The starting design is a nanobody of 121 residues that finds no reliable placement on its target, a T9SS type A sorting domain-containing protein from a Saprospiraceae bacterium. All structures and binding outcomes here are computed predictions, and none comes from an experiment.

Target sequence: MRIKFVFLFLISCSFGVLKSQTILNYFNAQVLNGQVILNWEIQTGNTCDGIEIQHSTDSISYYKIGEIKGVCGSKTENISYEFKHLFPQKNRKNYYRLQLGGFAFSELETVEVLDFKNGYLLRPNPAQDKLQLKFDRDLGSFQIRIIDLQGHAVVNTQGMGSGIYLDASDWSPGVYVFMIQTEDILPIKGRLIKL

Starting nanobody: QVQLVESGGGSVQAGGSLRLSCAASGYTSSTYNMAWFRQAPGKGDERVAVIYSSSGYTNYADSVKGRFTISQDNAKNTVYLQMNSLKPEDTALYYCASFSYGPYLGPDINWGQGTQVTVSS

The two are predicted to dock like this:
Amino acid sequence: MRIKFVFLFLISCSFGVLKSQTILNYFNAQVLNGQVILNWEIQTGNTCDGIEIQHSTDSISYYKIGEIKGVCGSKTENISYEFKHLFPQKNRKNYYRLQLGGFAFSELETVEVLDFKNGYLLRPNPAQDKLQLKFDRDLGSFQIRIIDLQGHAVVNTQGMGSGIYLDASDWSPGVYVFMIQTEDILPIKGRLIKL
Amino acid sequence: QVQLVESGGGSVQAGGSLRLSCAASGYTSSTYNMAWFRQAPGKGDERVAVIYSSSGYTNYADSVKGRFTISQDNAKNTVYLQMNSLKPEDTALYYCASFSYGPYLGPDINWGQGTQVTVSS
């Protein structure tokens, strides 16, 4: 008898709550000027009791970073929403979800907010066997040259897009300098350390 | 109109500690979140720490994680920055910001004028 009450209570809770995604036309995240812009739209014919915006840096523990109070959605039209997360965590993934009042959580939206000091991000630095050099925008075609302090080139090639992966497994340990050259902008320069 | 007044800045030797305060006034009824920023000589602004008042959620810049702690006293509308194990590179003008999220894009942001922190080696 006591076990049946616990079973019924658990089953009832499981079946009574739909995910927020069931009434969303979309939910997405994008990075703009070091901030995260969240956009979503509640499909016509649906209403909810407020919206909670949650954030995580580990995809496990989520915390409220904002809310939209009052009745959400509309019985007669789609309603679009936007939320700006001004101070996301830099140089790691940021995970977002919504909770529409009366619904369970939405699916996750994930973005990485990079801190591009001097126009690039190099990781890892110091490097061991592999490293990635990323840029704050799509550079199109670019030339990359990497030299040791004696002037010996270990890389002299072309790349495309917003970054390049490099295999440094056969480079001697030490300090290297790199230069990224594109057609019509000042070169991007920096240093890296091979272990 | 929200006004923010920082205090607790000063000079300290490396390895020392300081506690900054940011007292806020003029809130109407909205929940406000608080952040600390710093501007070192010849450098841009850096977000040091943020606290979301309703959840108590906090985030820190990597450069201060494990050394600095943001906290709040909602009864006094005051946020604190406890700064331990200070380094010369922590020398900066420290200032706070308050912000809230409305039903629309972009929060209302208010800035303090700042308090100087100087860490000598």

Residues are numbered sequentially along each chain, without an antibody numbering scheme.

## Position 103

What does P103I do in CDR3? It outperforms the start in silico and is carried forward. The nanobody now has a defined pose, with I103 against target I68, a plausible match between two hydrophobic side chains.

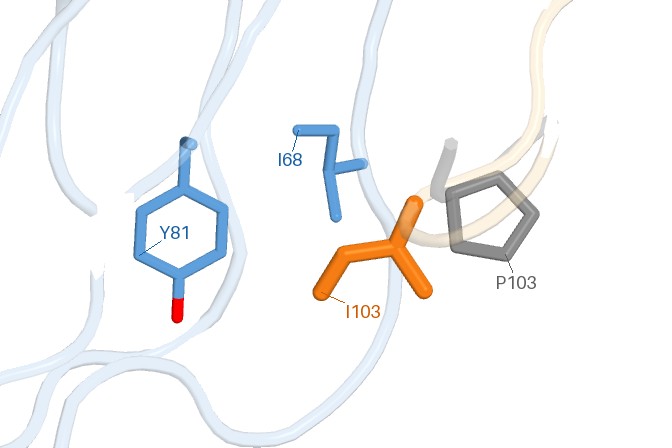
P103I near target I68 and Y81, with the old side chain gray, the new one orange and target residues blue. Only one of the repeated predictions is pictured each time, with dashes for its possible hydrogen bonds; only those that persist from model to model count as bonds in the text.

## Positions 52 and 57

How does Y52L+Y57G fare in CDR2? It comes out far behind in the prediction. Binder Y52 lay against target I65 and hydrogen-bonded to H85, while binder Y57 hydrogen-bonded to target H55 and rested on H55, Y63 and I65. Without the two tyrosines, no dependable pose remains.

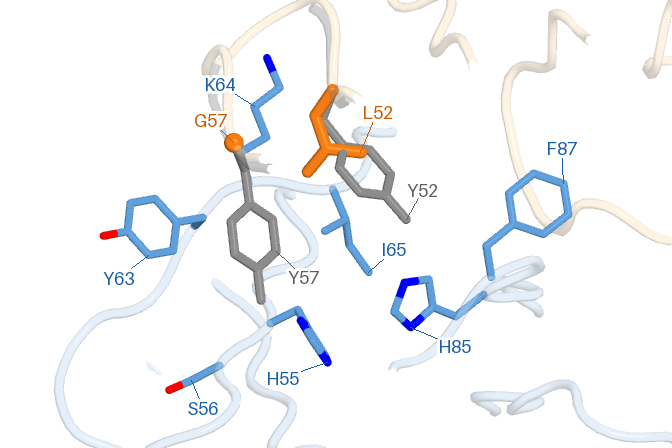
Y52L+Y57G laid onto the earlier pose, near target H55, Y63, I65 and H85.

## Position 57

What about Y57I alone? It also underperforms heavily in silico, and the placement becomes uncertain. Isoleucine is hydrophobic but has neither ring nor hydroxyl, which suggests that target H55, Y63 and I65 need more than a greasy partner.

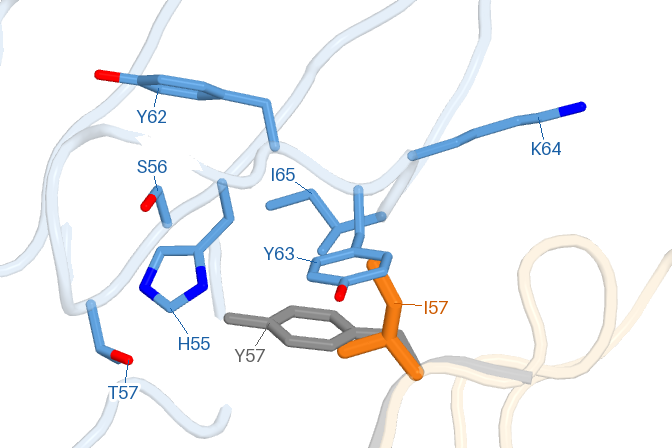
Y57I laid onto the earlier pose, near target H55, Y63 and I65.

## Position 52

And Y52V alone? It is far inferior by the score, with no settled pose. Valine cannot hydrogen-bond to target H85 and is probably too short to replace the ring against I65.

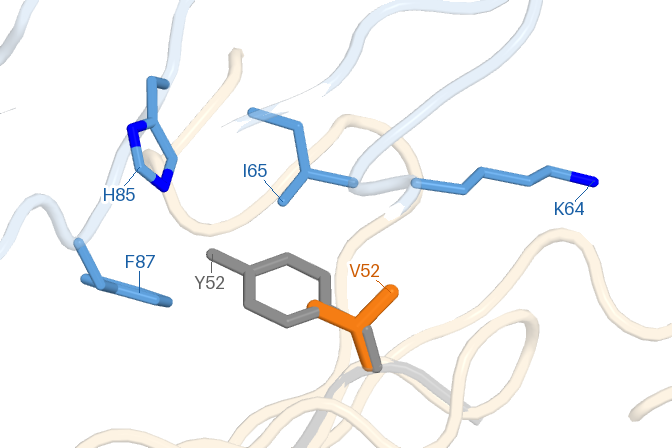
Y52V laid onto the earlier pose, near target I65 and H85.

## Positions 59 and 104

What follows from N59Q+Y104G? The pair comes out ahead in the prediction, and both changes stay. In CDR2, N59 only grazed target H55, T57 and Q89, whereas the longer glutamine hydrogen-bonds to the backbone of target F87. Binder position 104 has no lasting contact before or after, and binder F99 leaves target L86. The new bond may help, but neither change can be credited alone.

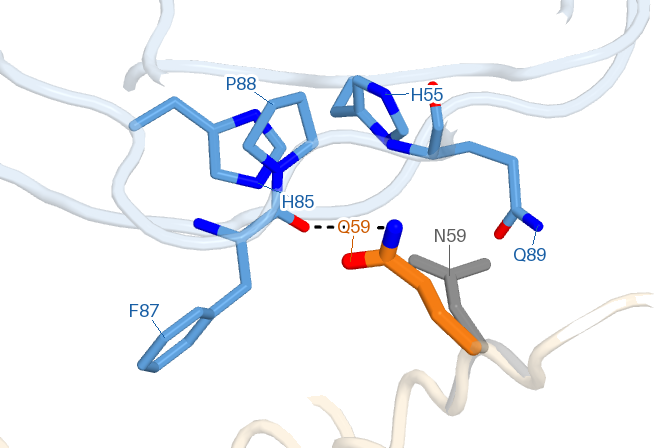
N59Q near target H55, F87 and Q89, with the old binder laid onto the new pose.

## Position 101

How does Y101E affect CDR3? It comes out about level in the prediction and is not adopted. Tyrosine touched target F83 and K84 and hydrogen-bonded to the K84 backbone, while glutamate keeps only F83. The pose shifts and binder F99 regains target L86, which may offset the loss.

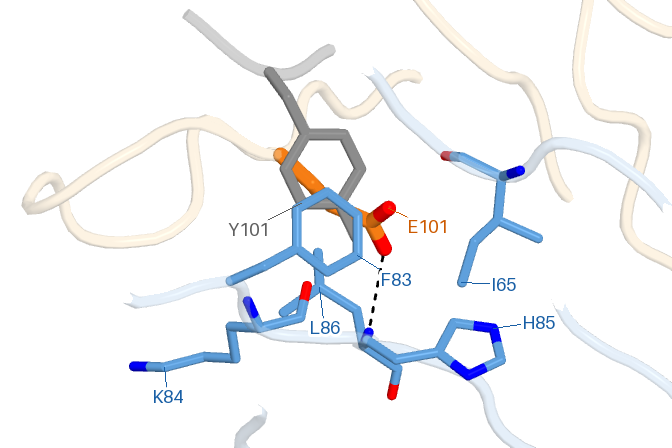
Y101E near target F83, K84 and L86.

## Position 59

What happens when Q59F brings in a ring? The variant underperforms the best design so far in silico. Phenylalanine lies against target H55, F87 and P88 but gives up the hydrogen bond to the F87 backbone. This partly polar site seems to suit an amide better, despite the added packing.

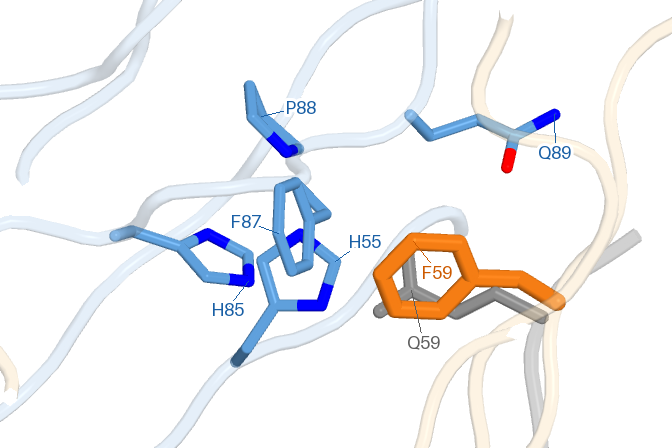
Q59F near target H55, F87 and P88.

## Position 103 again

What if I103P restores the original proline? The result is roughly a tie by the score, so isoleucine stays. By now I103 rests against target K69. Proline makes no persistent contact, while binder F99 recovers target L86. An early gain can evidently matter less once other residues have changed.

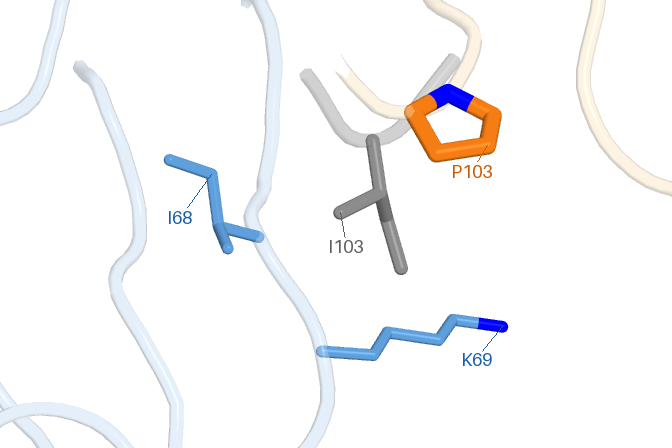
I103P near target I68 and K69.

## Position 52 again

How does the polar change Y52N do? It falls far behind in the prediction, leaving no trustworthy pose. Asparagine can form hydrogen bonds, yet it fares like valine. Tyrosine probably suits this site because it both covers target I65 and reaches H85.

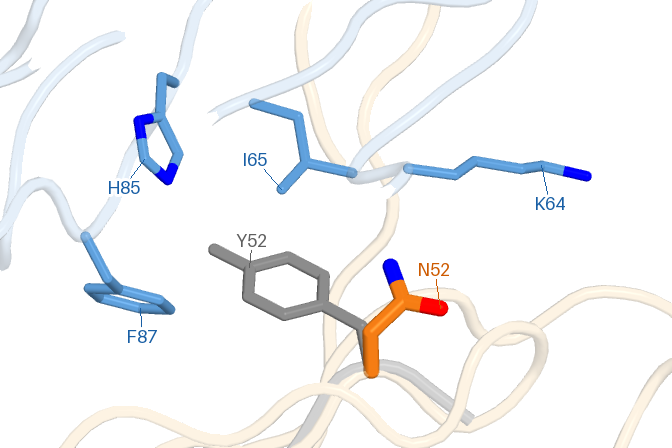
Y52N laid onto the earlier pose, near target I65 and H85.

## Position 106

What does G106E bring to CDR3? It is superior by the score and joins the best design so far. Glycine had no stable contact, whereas glutamate forms a salt bridge with target K84, though it also approaches the like-charged E82. The pose shifts, bringing binder F99 onto target L86 and binder L105 onto target I68 and E82. The bridge and added packing appear to outweigh any repulsion.

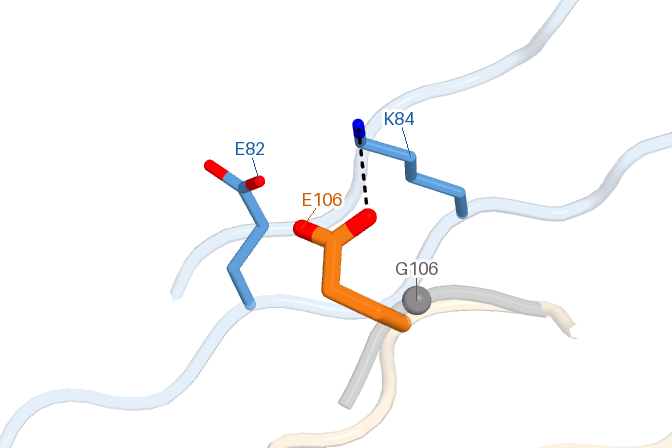
G106E near target E82 and K84.

## Positions 99 and 105

Where does F99Q+L105P lead? It underperforms by a wide margin in silico. Binder F99 covered target L86 and F87; glutamine keeps L86 and hydrogen-bonds to the K84 backbone, but loses F87. Proline abandons the leucine's contacts with target I68, E82 and F83.

Elsewhere, binder N33 and Y101 gain contacts with target I65 and G66, while binder Y57 and Y60 lose target H55 and Q89, respectively. Lost hydrophobic packing is a likely cause, though the two changes cannot be separated.

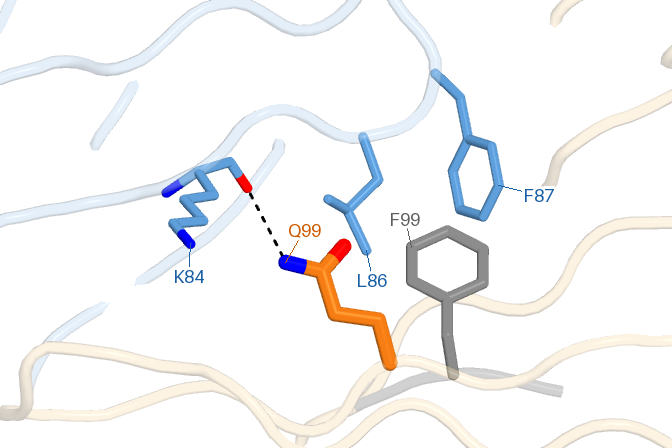
F99Q near target K84, L86 and F87.

## Position 101 again

How does Y101L compare? It is inferior by the score. Like glutamate earlier, leucine keeps target F83 and loses K84. This time binder L105 also leaves target I68 and F83, and binder R47 moves its hydrogen bond from the backbone of target F87 to that of L86, nearing the positive K90. Since glutamate was tolerated in an earlier design, these wider effects may explain the difference.

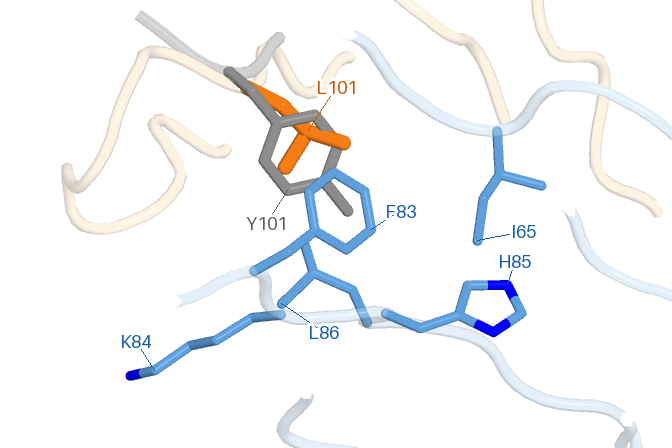
Y101L near target F83, K84 and L86.

## Positions 55 and 59

What comes of S55N+Q59N in CDR2? The variant outperforms the best design so far in silico and takes its place. Binder N55 keeps the serine's hydrogen bond to the backbone of target K64, without its packing. Binder N59, the original residue, gives up the bond to target F87 and again just brushes H55, T57 and Q89.

These local losses do not explain the gain, which may arise elsewhere. Binder R47 trades a hydrogen bond to the backbone of target P88 for one to Q89, binder Y101 reaches target L86, and binder W111 meets target F87. Meanwhile, binder V50 and L105 leave target F87 and E82, respectively.

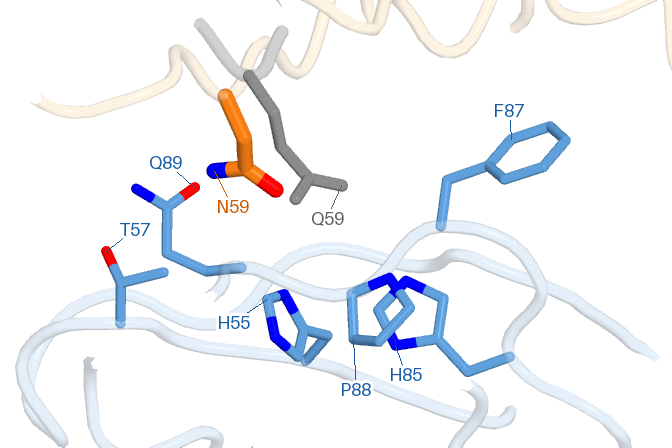
Q59N near target H55, T57, F87 and Q89.

## Positions 99 and 107

What is the effect of F99L+P107F in CDR3? The pair lands far behind in the prediction, with no convincing placement. Binder F99 sat on target L86 and F87, and binder P107 on target K84 and L86. Leucine may fill the first site poorly, or phenylalanine may crowd the second and remove the proline's restraint on the loop.

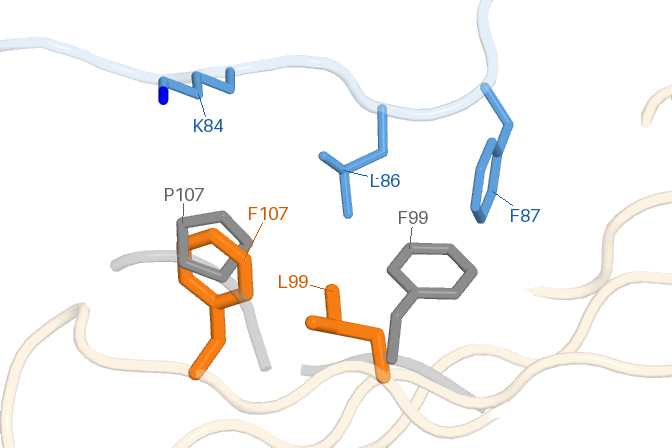
F99L+P107F laid onto the earlier pose, near target K84, L86 and F87.

## Position 59 again

What does the shorter side chain of N59S do? It underperforms in silico. Of the asparagine's faint contacts, serine retains only target Q89. Binder V50 regains target F87, but binder R47 loses its hydrogen bond to that residue's backbone, so the cost may be indirect.

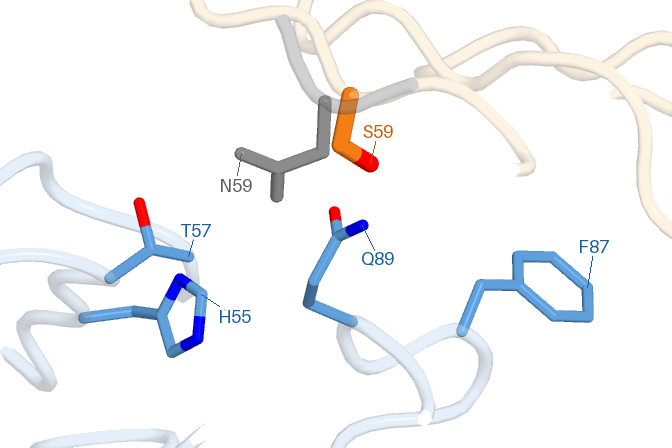
N59S near target H55, T57, F87 and Q89.

## Positions 57 and 105

How do the positive charges of Y57R+L105K fare? The variant is greatly inferior by the score, and its pose is unresolved. Binder Y57 lay on target H55, Y63 and I65, and binder L105 on target I68 and F83. Both patches are largely nonpolar and probably accept a charge poorly, though either change could dominate.

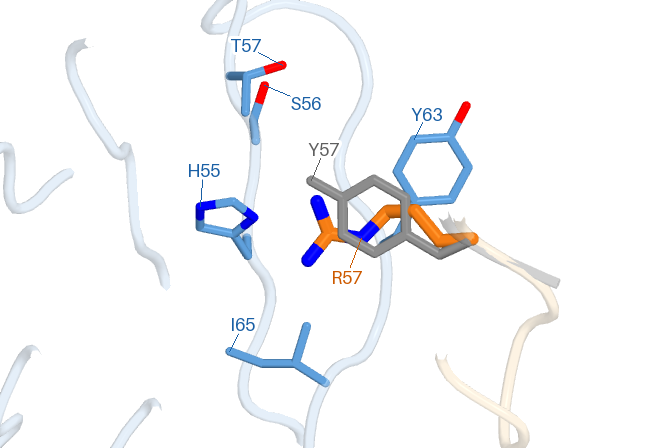
Y57R laid onto the earlier pose, near target H55, Y63 and I65.

## The resulting design

The best design overall carries S55N+P103I+Y104G+G106E. It comes out far ahead of the start in the prediction, and its interface is modelled with confidence.

Final nanobody: QVQLVESGGGSVQAGGSLRLSCAASGYTSSTYNMAWFRQAPGKGDERVAVIYSSNGYTNYADSVKGRFTISQDNAKNTVYLQMNSLKPEDTALYYCASFSYGIGLEPDINWGQGTQVTVSS

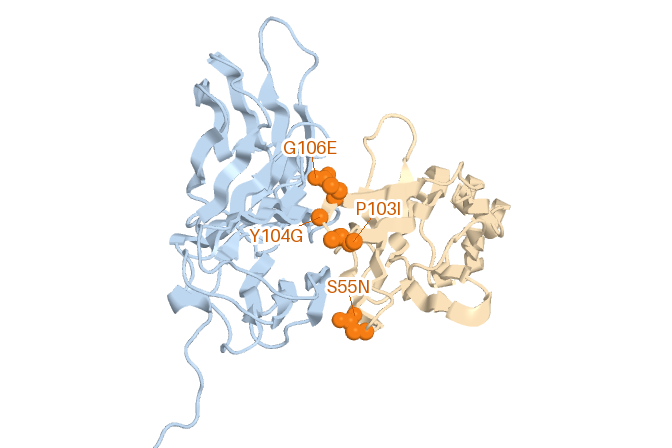
The final complex, with the target pale blue, the binder pale orange and side chains that differ from the start as orange spheres.

What, then, does this target want? The predictions favor tyrosines at binder positions 52 and 57, combining packing around target I65 with hydrogen bonds to H85 and H55. They also favor hydrophobic cover for target L86 and F87: binder F99 touches both, Y101, P107 and I109 meet the leucine, and A35, F37, R47 and W111 surround the phenylalanine. Binder L105 extends this cover to target I68 and F83.

Polar contacts complete the modelled interface. Binder N55 bonds to the backbone of target K64, binder R47 and the Y60 backbone bond to target Q89, and binder E46 and D62 form salt bridges with target K117 and R92. An amide is preferred at binder position 59. Glutamate is favored over glycine at 106, although its salt bridge is not among the final contacts.

The predictions weigh against replacing either CDR2 tyrosine, putting phenylalanine or serine at 59, or putting leucine at 101. They also favor leaving binder F99, L105 and P107 intact, with the caution that each was altered only alongside another change.